# Nanobody mutations at a mixed polar and nonpolar site on an FMN reductase-like protein

A surface that mixes exposed hydrocarbon with charged side chains and backbone polar groups poses a chemical problem: a binder must cover the nonpolar parts while compensating any polar group that it strips of water. The site examined here, on an NADPH-dependent FMN reductase-like domain-containing protein from Myxococcota, is such a surface.

Target sequence: MRVLAIAGSLRATSSNAALLRAASRVAPAGTELTIYDGLGGLPHFTPDLDVEPIPEPVSALRAQIGAVDALAISSPEYAHGMPGSLKNALDWLVSALEPIGKPVLLVSASPGGALHAHAQLLEVLRTMSMQVIDGGAYVFSRAQLDGEGGITAPQVVAALATGFARLAQACAAG

Starting nanobody: QVQLVESGGGLVQAGGSLRLSCAASGSTSLIRLVGWYRQAPGKQRELVAAIDSDGSKYYADSVKGRFTLSRDNAKNTVYLQMNSLKPEDTAVYYCNVPTILDYWGQGTQVTVSS

Predicted structure:
Amino acid sequence: MRVLAIAGSLRATSSNAALLRAASRVAPAGTELTIYDGLGGLPHFTPDLDVEPIPEPVSALRAQIGAVDALAISSPEYAHGMPGSLKNALDWLVSALEPIGKPVLLVSASPGGALHAHAQLLEVLRTMSMQVIDGGAYVFSRAQLDGEGGITAPQVVAALATGFARLAQACAAG
Amino acid sequence: QVQLVESGGGLVQAGGSLRLSCAASGSTSLIRLVGWYRQAPGKQRELVAAIDSDGSKYYADSVKGRFTLSRDNAKNTVYLQMNSLKPEDTAVYYCNVPTILDYWGQGTQVTVSS
Repeated sequence: MRVLAIAGSLRATSSNAALLRAASRVAPAGTELTIYDGLGGLPHFTPDLDVEPIPEPVSALRAQIGAVDALAISSPEYAHGMPGSLKNALDWLVSALEPIGKPVLLVSASPGGALHAHAQLLEVLRTMSMQVIDGGAYVFSRAQLDGEGGITAPQVVAALATGFARLAQACAAG
Repeated sequence: QVQLVESGGGLVQAGGSLRLSCAASGSTSLIRLVGWYRQAPGKQRELVAAIDSDGSKYYADSVKGRFTLSRDNAKNTVYLQMNSLKPEDTAVYYCNVPTILDYWGQGTQVTVSS
């Protein structure tokens, strides 16, 4: 399956981006995982701009989603919520056909846990009519990455392995 | 401000057909994505079909092969052709533009008798 992976952080040292890069080691054989790198380039959502012509960075995101079988989202928690940059991307996707019915794995991971952000993201993704696979919320930071980019937190490794297996099953059932 | 008005509902026997219309008013802009939703008594509203301005479509599994979307961009109108109707299709049907957000019209009642 082809998967577009979105880390909900703009930081170069993002633990969520590192988590998604490590996910290729636990994903089923034949999984093609591409990390979306345009999150910081999206304009602030406003309904006034959600008309033709659609802003180019938004059109590019929608096209990338249309070109894959599934999404994987790894999000930190900022102030008991999802990051503003991630919510902005999701706001631009509400009016798009490409996400509708598409499987999405959500794993939320932050040094203090991510229960509040995770709950909000589940609601947003379900309201967007996506097929949501709840991968759970975890205490996680870069301290749980080894020097090879491997994840040393067994619970997170198991969550990713189970989550990607369920994601593959959702794609095969379609 | 765009208003969407649903019409075409009614009572039909199982196996019958109905054609629903979703007409936009109050705007000269082409509406891009339109979704058809339904809500049966005591159930949550569910998306059954969606159509984009270029004619790309989504159908929920429960209606695939029985329901067909089309649109007339010159009239800013979307149609839902419902064939081989079942009693389980009984619901109020709504059309909505997801970016117009949380505003819903009265809908149109579809009742399929067995």

All structures and outcomes are computed, so statements about binding describe the quality of a modelled interface, untested by experiment. Residues are numbered sequentially along each chain, not by an antibody scheme. Each candidate is made from the best design so far and compared with it. Both chains have an isoleucine at position 100, distinguished as binder I100 and target I100.

## CDR2 and its neighbours over target residues 94 to 101

The first candidate, Y58L/P98I, is predicted to impair binding. In the starting design, Y58 in the binder's CDR2 rests on target I100, and P98 in CDR3 lies against target V94. The mutant cannot be placed reliably on the target. Both replacements are nonpolar, which suggests that hydrophobicity alone is insufficient, but their effects cannot be separated.

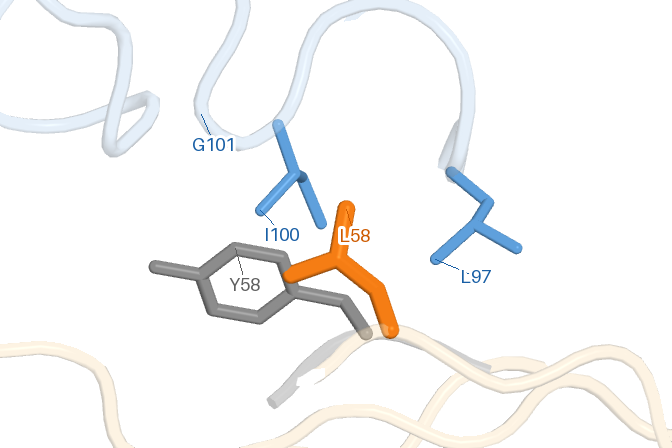
Y58L near target L97, I100 and G101, with the old side chain in gray, the new one in orange and target residues in blue. Dashes in these pictures mark polar contacts in a single prediction; some don't hold up in repeat predictions, and the text doesn't count them.

D54K, a charge reversal in CDR2, leaves predicted affinity about the same. Neither aspartate nor lysine makes a lasting contact with the target, which probably explains the indifference to charge. Elsewhere, binder I100 in CDR3 gains contact with target P47, while R32 in CDR1 loses its hydrogen bond to target S95. The mutation is not kept.

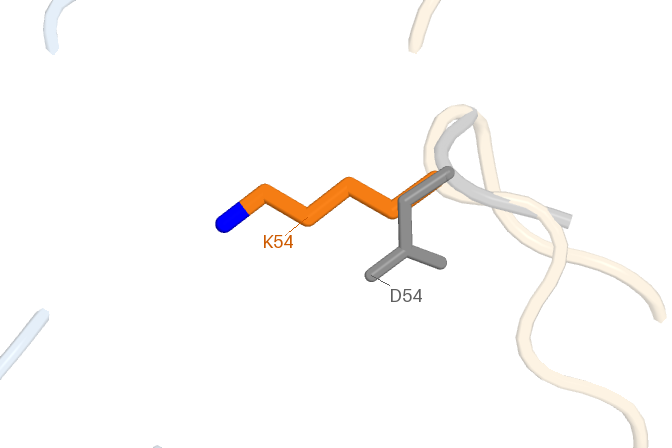
D54K, with no target residue close enough to be drawn.

With S56W/Y58F, predicted affinity is far lower. Binder S56 in CDR2 only grazes target L97 beforehand, with Y58 on target I100, and the mutant has no dependable binding arrangement. A bulky indole at position 56 may crowd the interface, or the tyrosine hydroxyl may matter, but neither idea is tested alone.

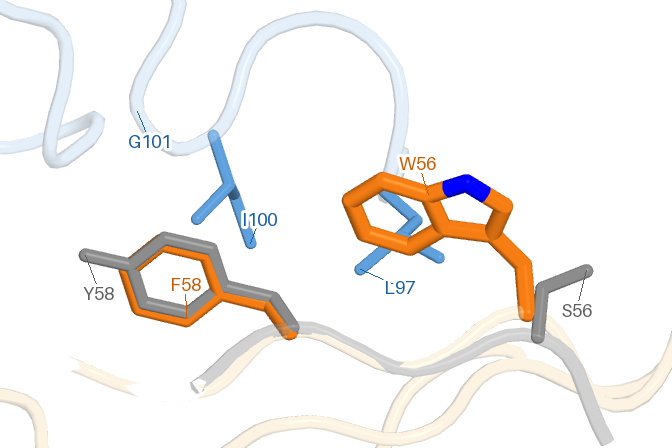
S56W/Y58F laid onto the earlier design's pose, beside target L97, I100 and G101.

R32L/P98F is expected to reduce affinity. Binder F98 keeps the proline's contact with target V94 and extends to target I100. Leucine at position 32 removes a positive charge from the vicinity of target R62, but gives up the hydrogen bond to target S95 and finds no steady partner. That loss may outweigh the added nonpolar contact, although the phenylalanine could itself be unfavorable.

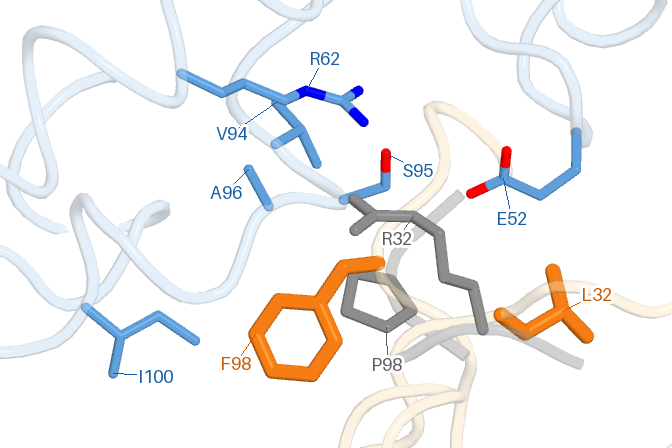
R32L/P98F with target E52, R62, V94, S95, A96 and I100.

S56N/Y58W is predicted to improve binding. Binder N56 remains at the fringe of target L97, as serine was. W58, however, spans target L97, I100 and G101, where tyrosine reached only I100, so the larger ring plausibly buries more of this patch. Binder R32 also shifts to lie against target D50 and form a salt bridge with target E52, losing its bond to S95, and binder L33 leaves target A96. This candidate replaces the starting nanobody as the best design so far.

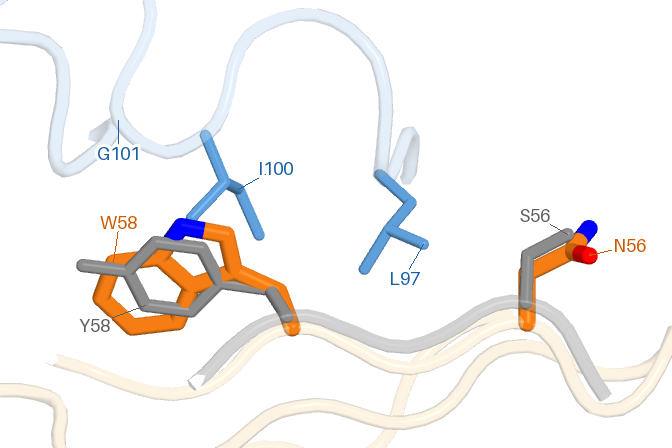
S56N/Y58W beside target L97, I100 and G101.

The reversion W58Y is expected to hurt. Tyrosine still meets target I100 and G101 but no longer reaches L97. Because binder N56 stays in place, this comparison isolates a predicted benefit of tryptophan, probably from its broader aromatic face. W58 is retained.

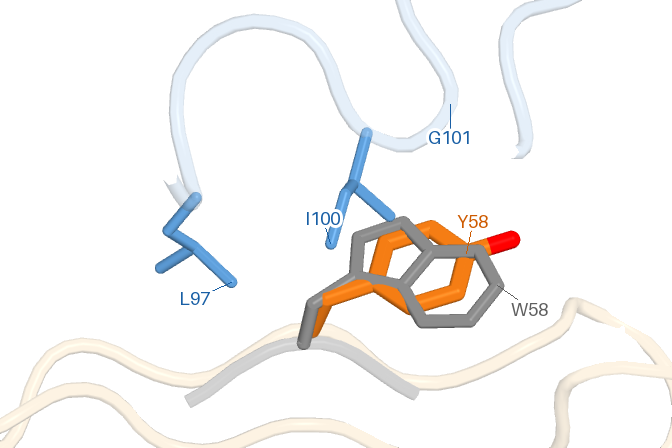
W58Y beside target L97, I100 and G101.

## CDR1 at target P47 and residues 95 to 97

L30V/L33S is predicted to impair binding severely. In the best design so far, binder L30 sits against target P47, and binder L33 against target S95 and L97. No reliable complex emerges for the mutant. Valine shortens one side chain and serine makes the other small and polar, so lost nonpolar packing is a likely cause.

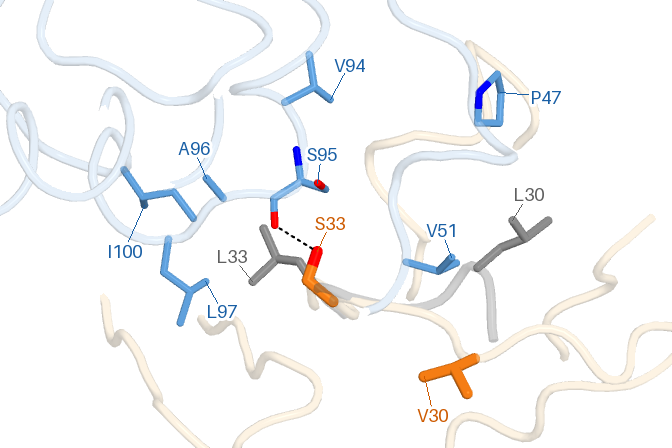
L30V/L33S with target P47, V51, V94 to L97 and I100.

At the same positions, L30R/L33E gives much lower predicted affinity. The leucine contacts with target P47, S95 and L97 again give way to an uncertain placement. These replacements are long but charged, and burying a charge against hydrocarbon is costly. Both candidates suggest that at least one leucine matters, without showing which, and both leucines stay.

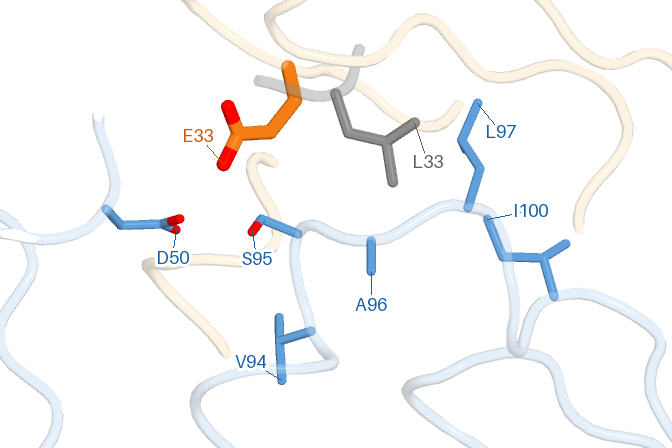
L33E with target D50, V94 to L97 and I100.

## CDR3 between target V94 and residues 127 to 129

P98R is expected to enhance affinity. At this stage the binder's proline only brushes target V94, whereas arginine forms hydrogen bonds to the backbone of target M128 and to target S129. Its length and hydrogen-bond donors appear to suit polar groups beyond proline's reach. Binder L33 regains target A96, while W58 loses target L97, so that particular tryptophan contact seems dispensable here. P98R is carried forward.

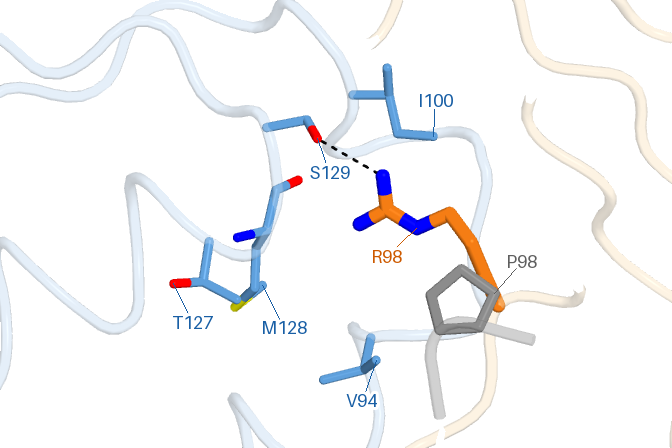
P98R with target V94, I100, T127, M128 and S129.

Predicted affinity is lower for N56G/R98W. Glycine, like asparagine, makes only marginal contact with target L97. Binder W98 lies on target V94 and I100 but lacks the hydrogen bonds to M128 and S129. Binder L33 also loses target A96, and binder I100 loses target P47. The result is consistent with nonpolar bulk substituting poorly for arginine's polar contacts, though added flexibility from glycine could contribute.

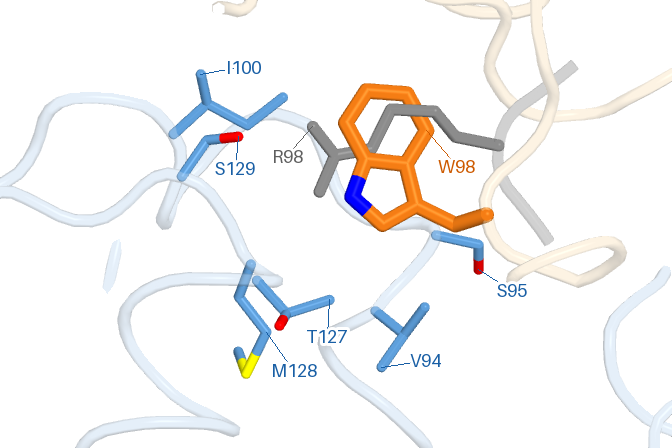
R98W with target V94, S95, I100 and T127 to S129.

## The interface rim near target D50, V51 and L97

S29A/R32D, in CDR1, is expected to reduce affinity. Binder R32 at this point lies along target D50 and I54 and forms a salt bridge with D50, while S29 skims target V51. Neither replacement holds a contact, and binder I100 loses target P47. Aspartate might seem to complement target R62, but it is short and the target's acidic D50 and E52 are nearby. Loss of the arginine contacts is the likelier explanation, although S29A is not excluded.

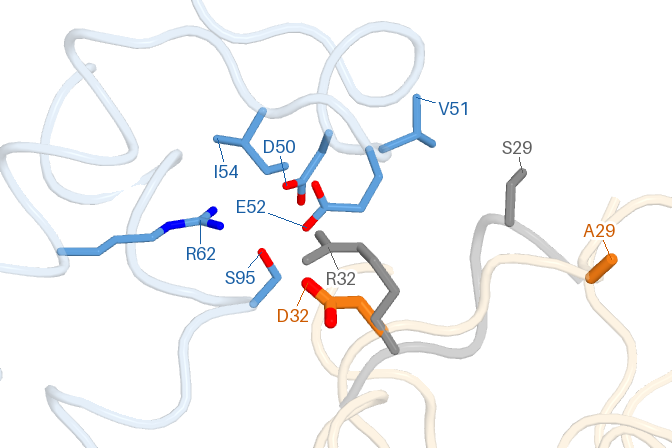
S29A/R32D with target D50, V51, E52, I54, R62 and S95.

For S29E/K57V, predicted affinity is higher. Binder position 29 only grazes target V51 before and after, and the same holds for CDR2 position 57 and target L97, so the local contacts do not explain the gain. The visible change is at binder R98, which adds a hydrogen bond to the backbone of target V94 and settles against target M128. The effect may be indirect, and neither mutation can be credited alone. Both enter the best design so far.

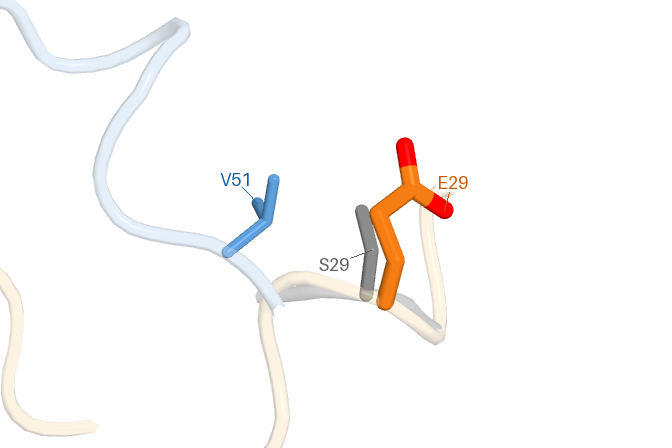
S29E beside target V51.

## The central patch and the loop at target F45 and P47

D52S/T99R is expected to hurt. Binder D52 in CDR2 rests against target L97, a contact that the shorter serine does not maintain. In CDR3, T99 lightly touches target V94 and S95, and arginine makes only glancing contacts with target P47, D50 and V94, forming no salt bridge. Binder R98 loses its packing against target M128, and binder I100 loses target P47 and V94, suggesting that the pair unsettles CDR3.

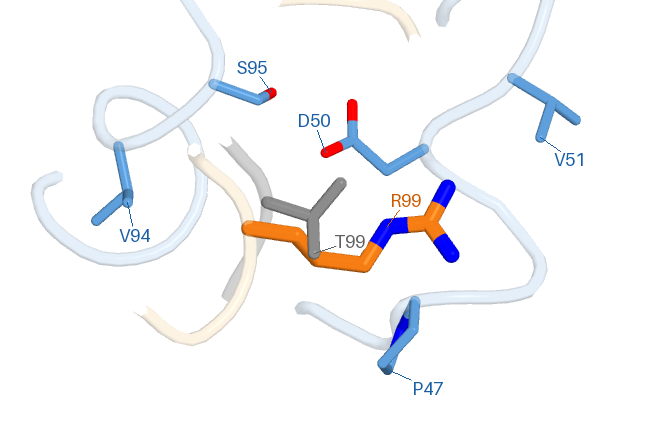
T99R with target P47, D50, V51, V94 and S95.

A50R/R98P is expected to reduce affinity sharply. Proline cannot supply the hydrogen bonds that binder R98 makes to target V94, M128 and S129. The other mutation puts a long, charged side chain in CDR2, where alanine sits at the edge of target L97 and I100. The mutant has no trustworthy placement, and lost hydrogen bonds, crowding or both could be responsible.

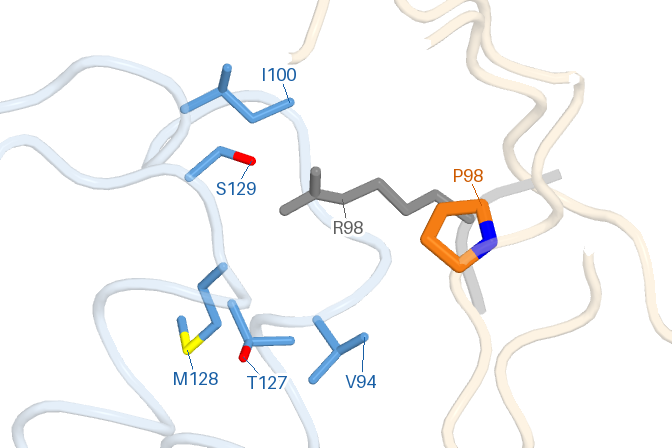
R98P with target V94, I100, T127, M128 and S129.

The binder mutation I100Y is predicted to leave binding essentially unchanged. Isoleucine contacts target F45, P47, D91 and V94, whereas tyrosine keeps only F45 and P47. Binder L33 gains target I100, and binder R98 trades its hydrogen bond to target V94 and its contact with target I100 for packing against V94. These changes may offset one another, and isoleucine is kept.

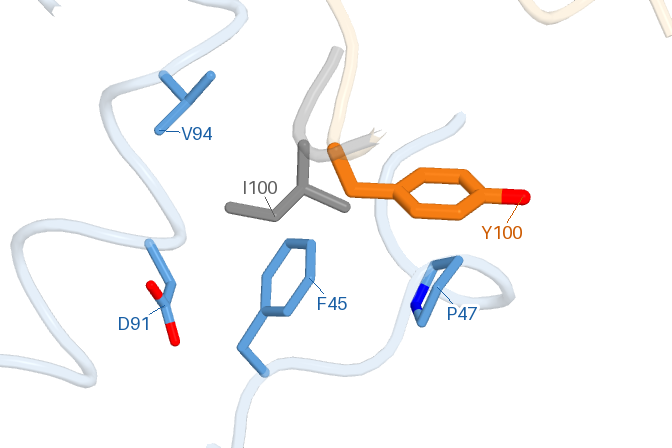
Binder I100Y with target F45, P47, D91 and V94.

D52Y/N56V is expected neither to help nor to hurt. Binder Y52 lies against target L97 as aspartate did, V56 makes fuller contact with that leucine than asparagine did, and binder R98 adds a hydrogen bond to the backbone of target T127. The contacts do not explain why these additions bring no predicted gain. Neither mutation is adopted.

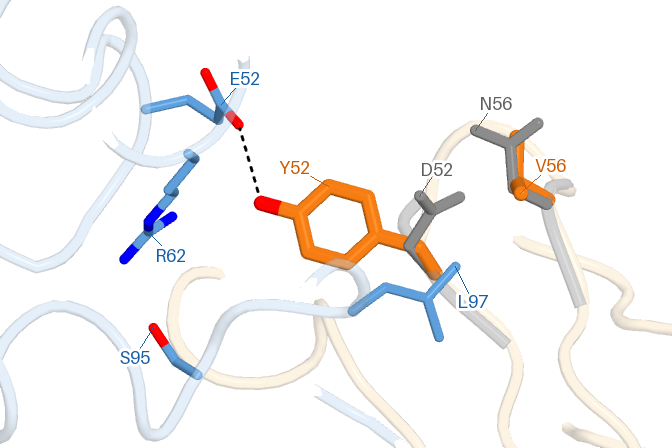
D52Y/N56V with target E52, R62, S95 and L97.

R32S/I100L is predicted to impair binding. Binder R32 has a salt bridge and a backbone hydrogen bond with target D50, plus a hydrogen bond to target S95, and serine keeps none of them. Binder L100 likewise fails to hold the patch of target F45, P47, D91 and V94, perhaps because leucine branches differently from isoleucine. Binder T99 gains contact with target S95, but binder D52 and R98 lose their packing against target L97 and M128, respectively. Either mutation could drive the decline.

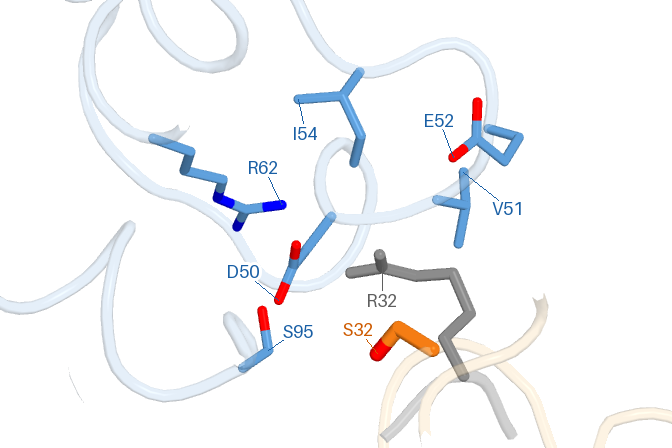
R32S with target D50, V51, E52, I54, R62 and S95.

## The whole interface

The best design overall carries S29E/S56N/K57V/Y58W/P98R. Its interface is modelled with confidence, and its predicted affinity is far higher than that of the starting nanobody.

Final sequence: QVQLVESGGGLVQAGGSLRLSCAASGSTELIRLVGWYRQAPGKQRELVAAIDSDGNVWYADSVKGRFTLSRDNAKNTVYLQMNSLKPEDTAVYYCNVRTILDYWGQGTQVTVSS

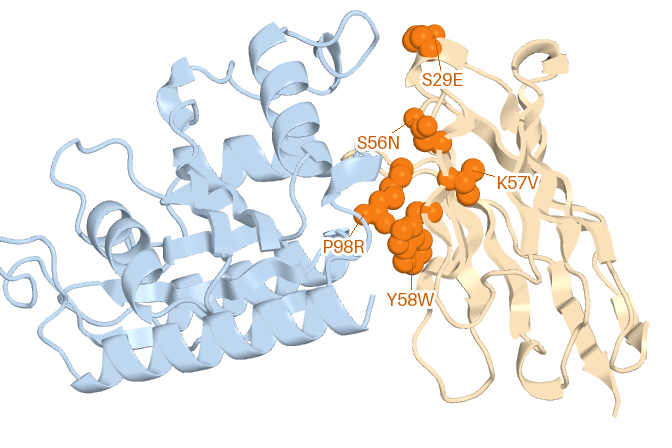
The final complex, with the target in pale blue, the binder in pale orange and side chains that differ from the start as orange spheres.

The predictions favor nonpolar cover across target residues 95 to 101. Binder L33 lies on target S95, A96 and L97, binder D52 on target L97, framework L47 on target I100, and binder W58 on target I100 and G101. At position 58, tryptophan is preferred to tyrosine. Binder position 100 suits a side chain that reaches target F45 and P47, with isoleucine and tyrosine faring similarly.

Around this patch, the predictions favor long hydrogen-bond donors. Binder R98 engages target S129 and the backbone of V94 and M128, and its advantage over proline is shown by a single mutation. Binder R32 engages target D50 and S95 despite the nearby target R62, although its support comes only from paired mutations.

Paired mutations also argue against shortening or charging binder leucines 30 and 33 together, replacing either arginine, or introducing arginine at binder positions 50 or 99 or tryptophan at 56. Reversing the charge at binder position 54 or adding contact with target L97 through positions 52 and 56 brings no predicted benefit.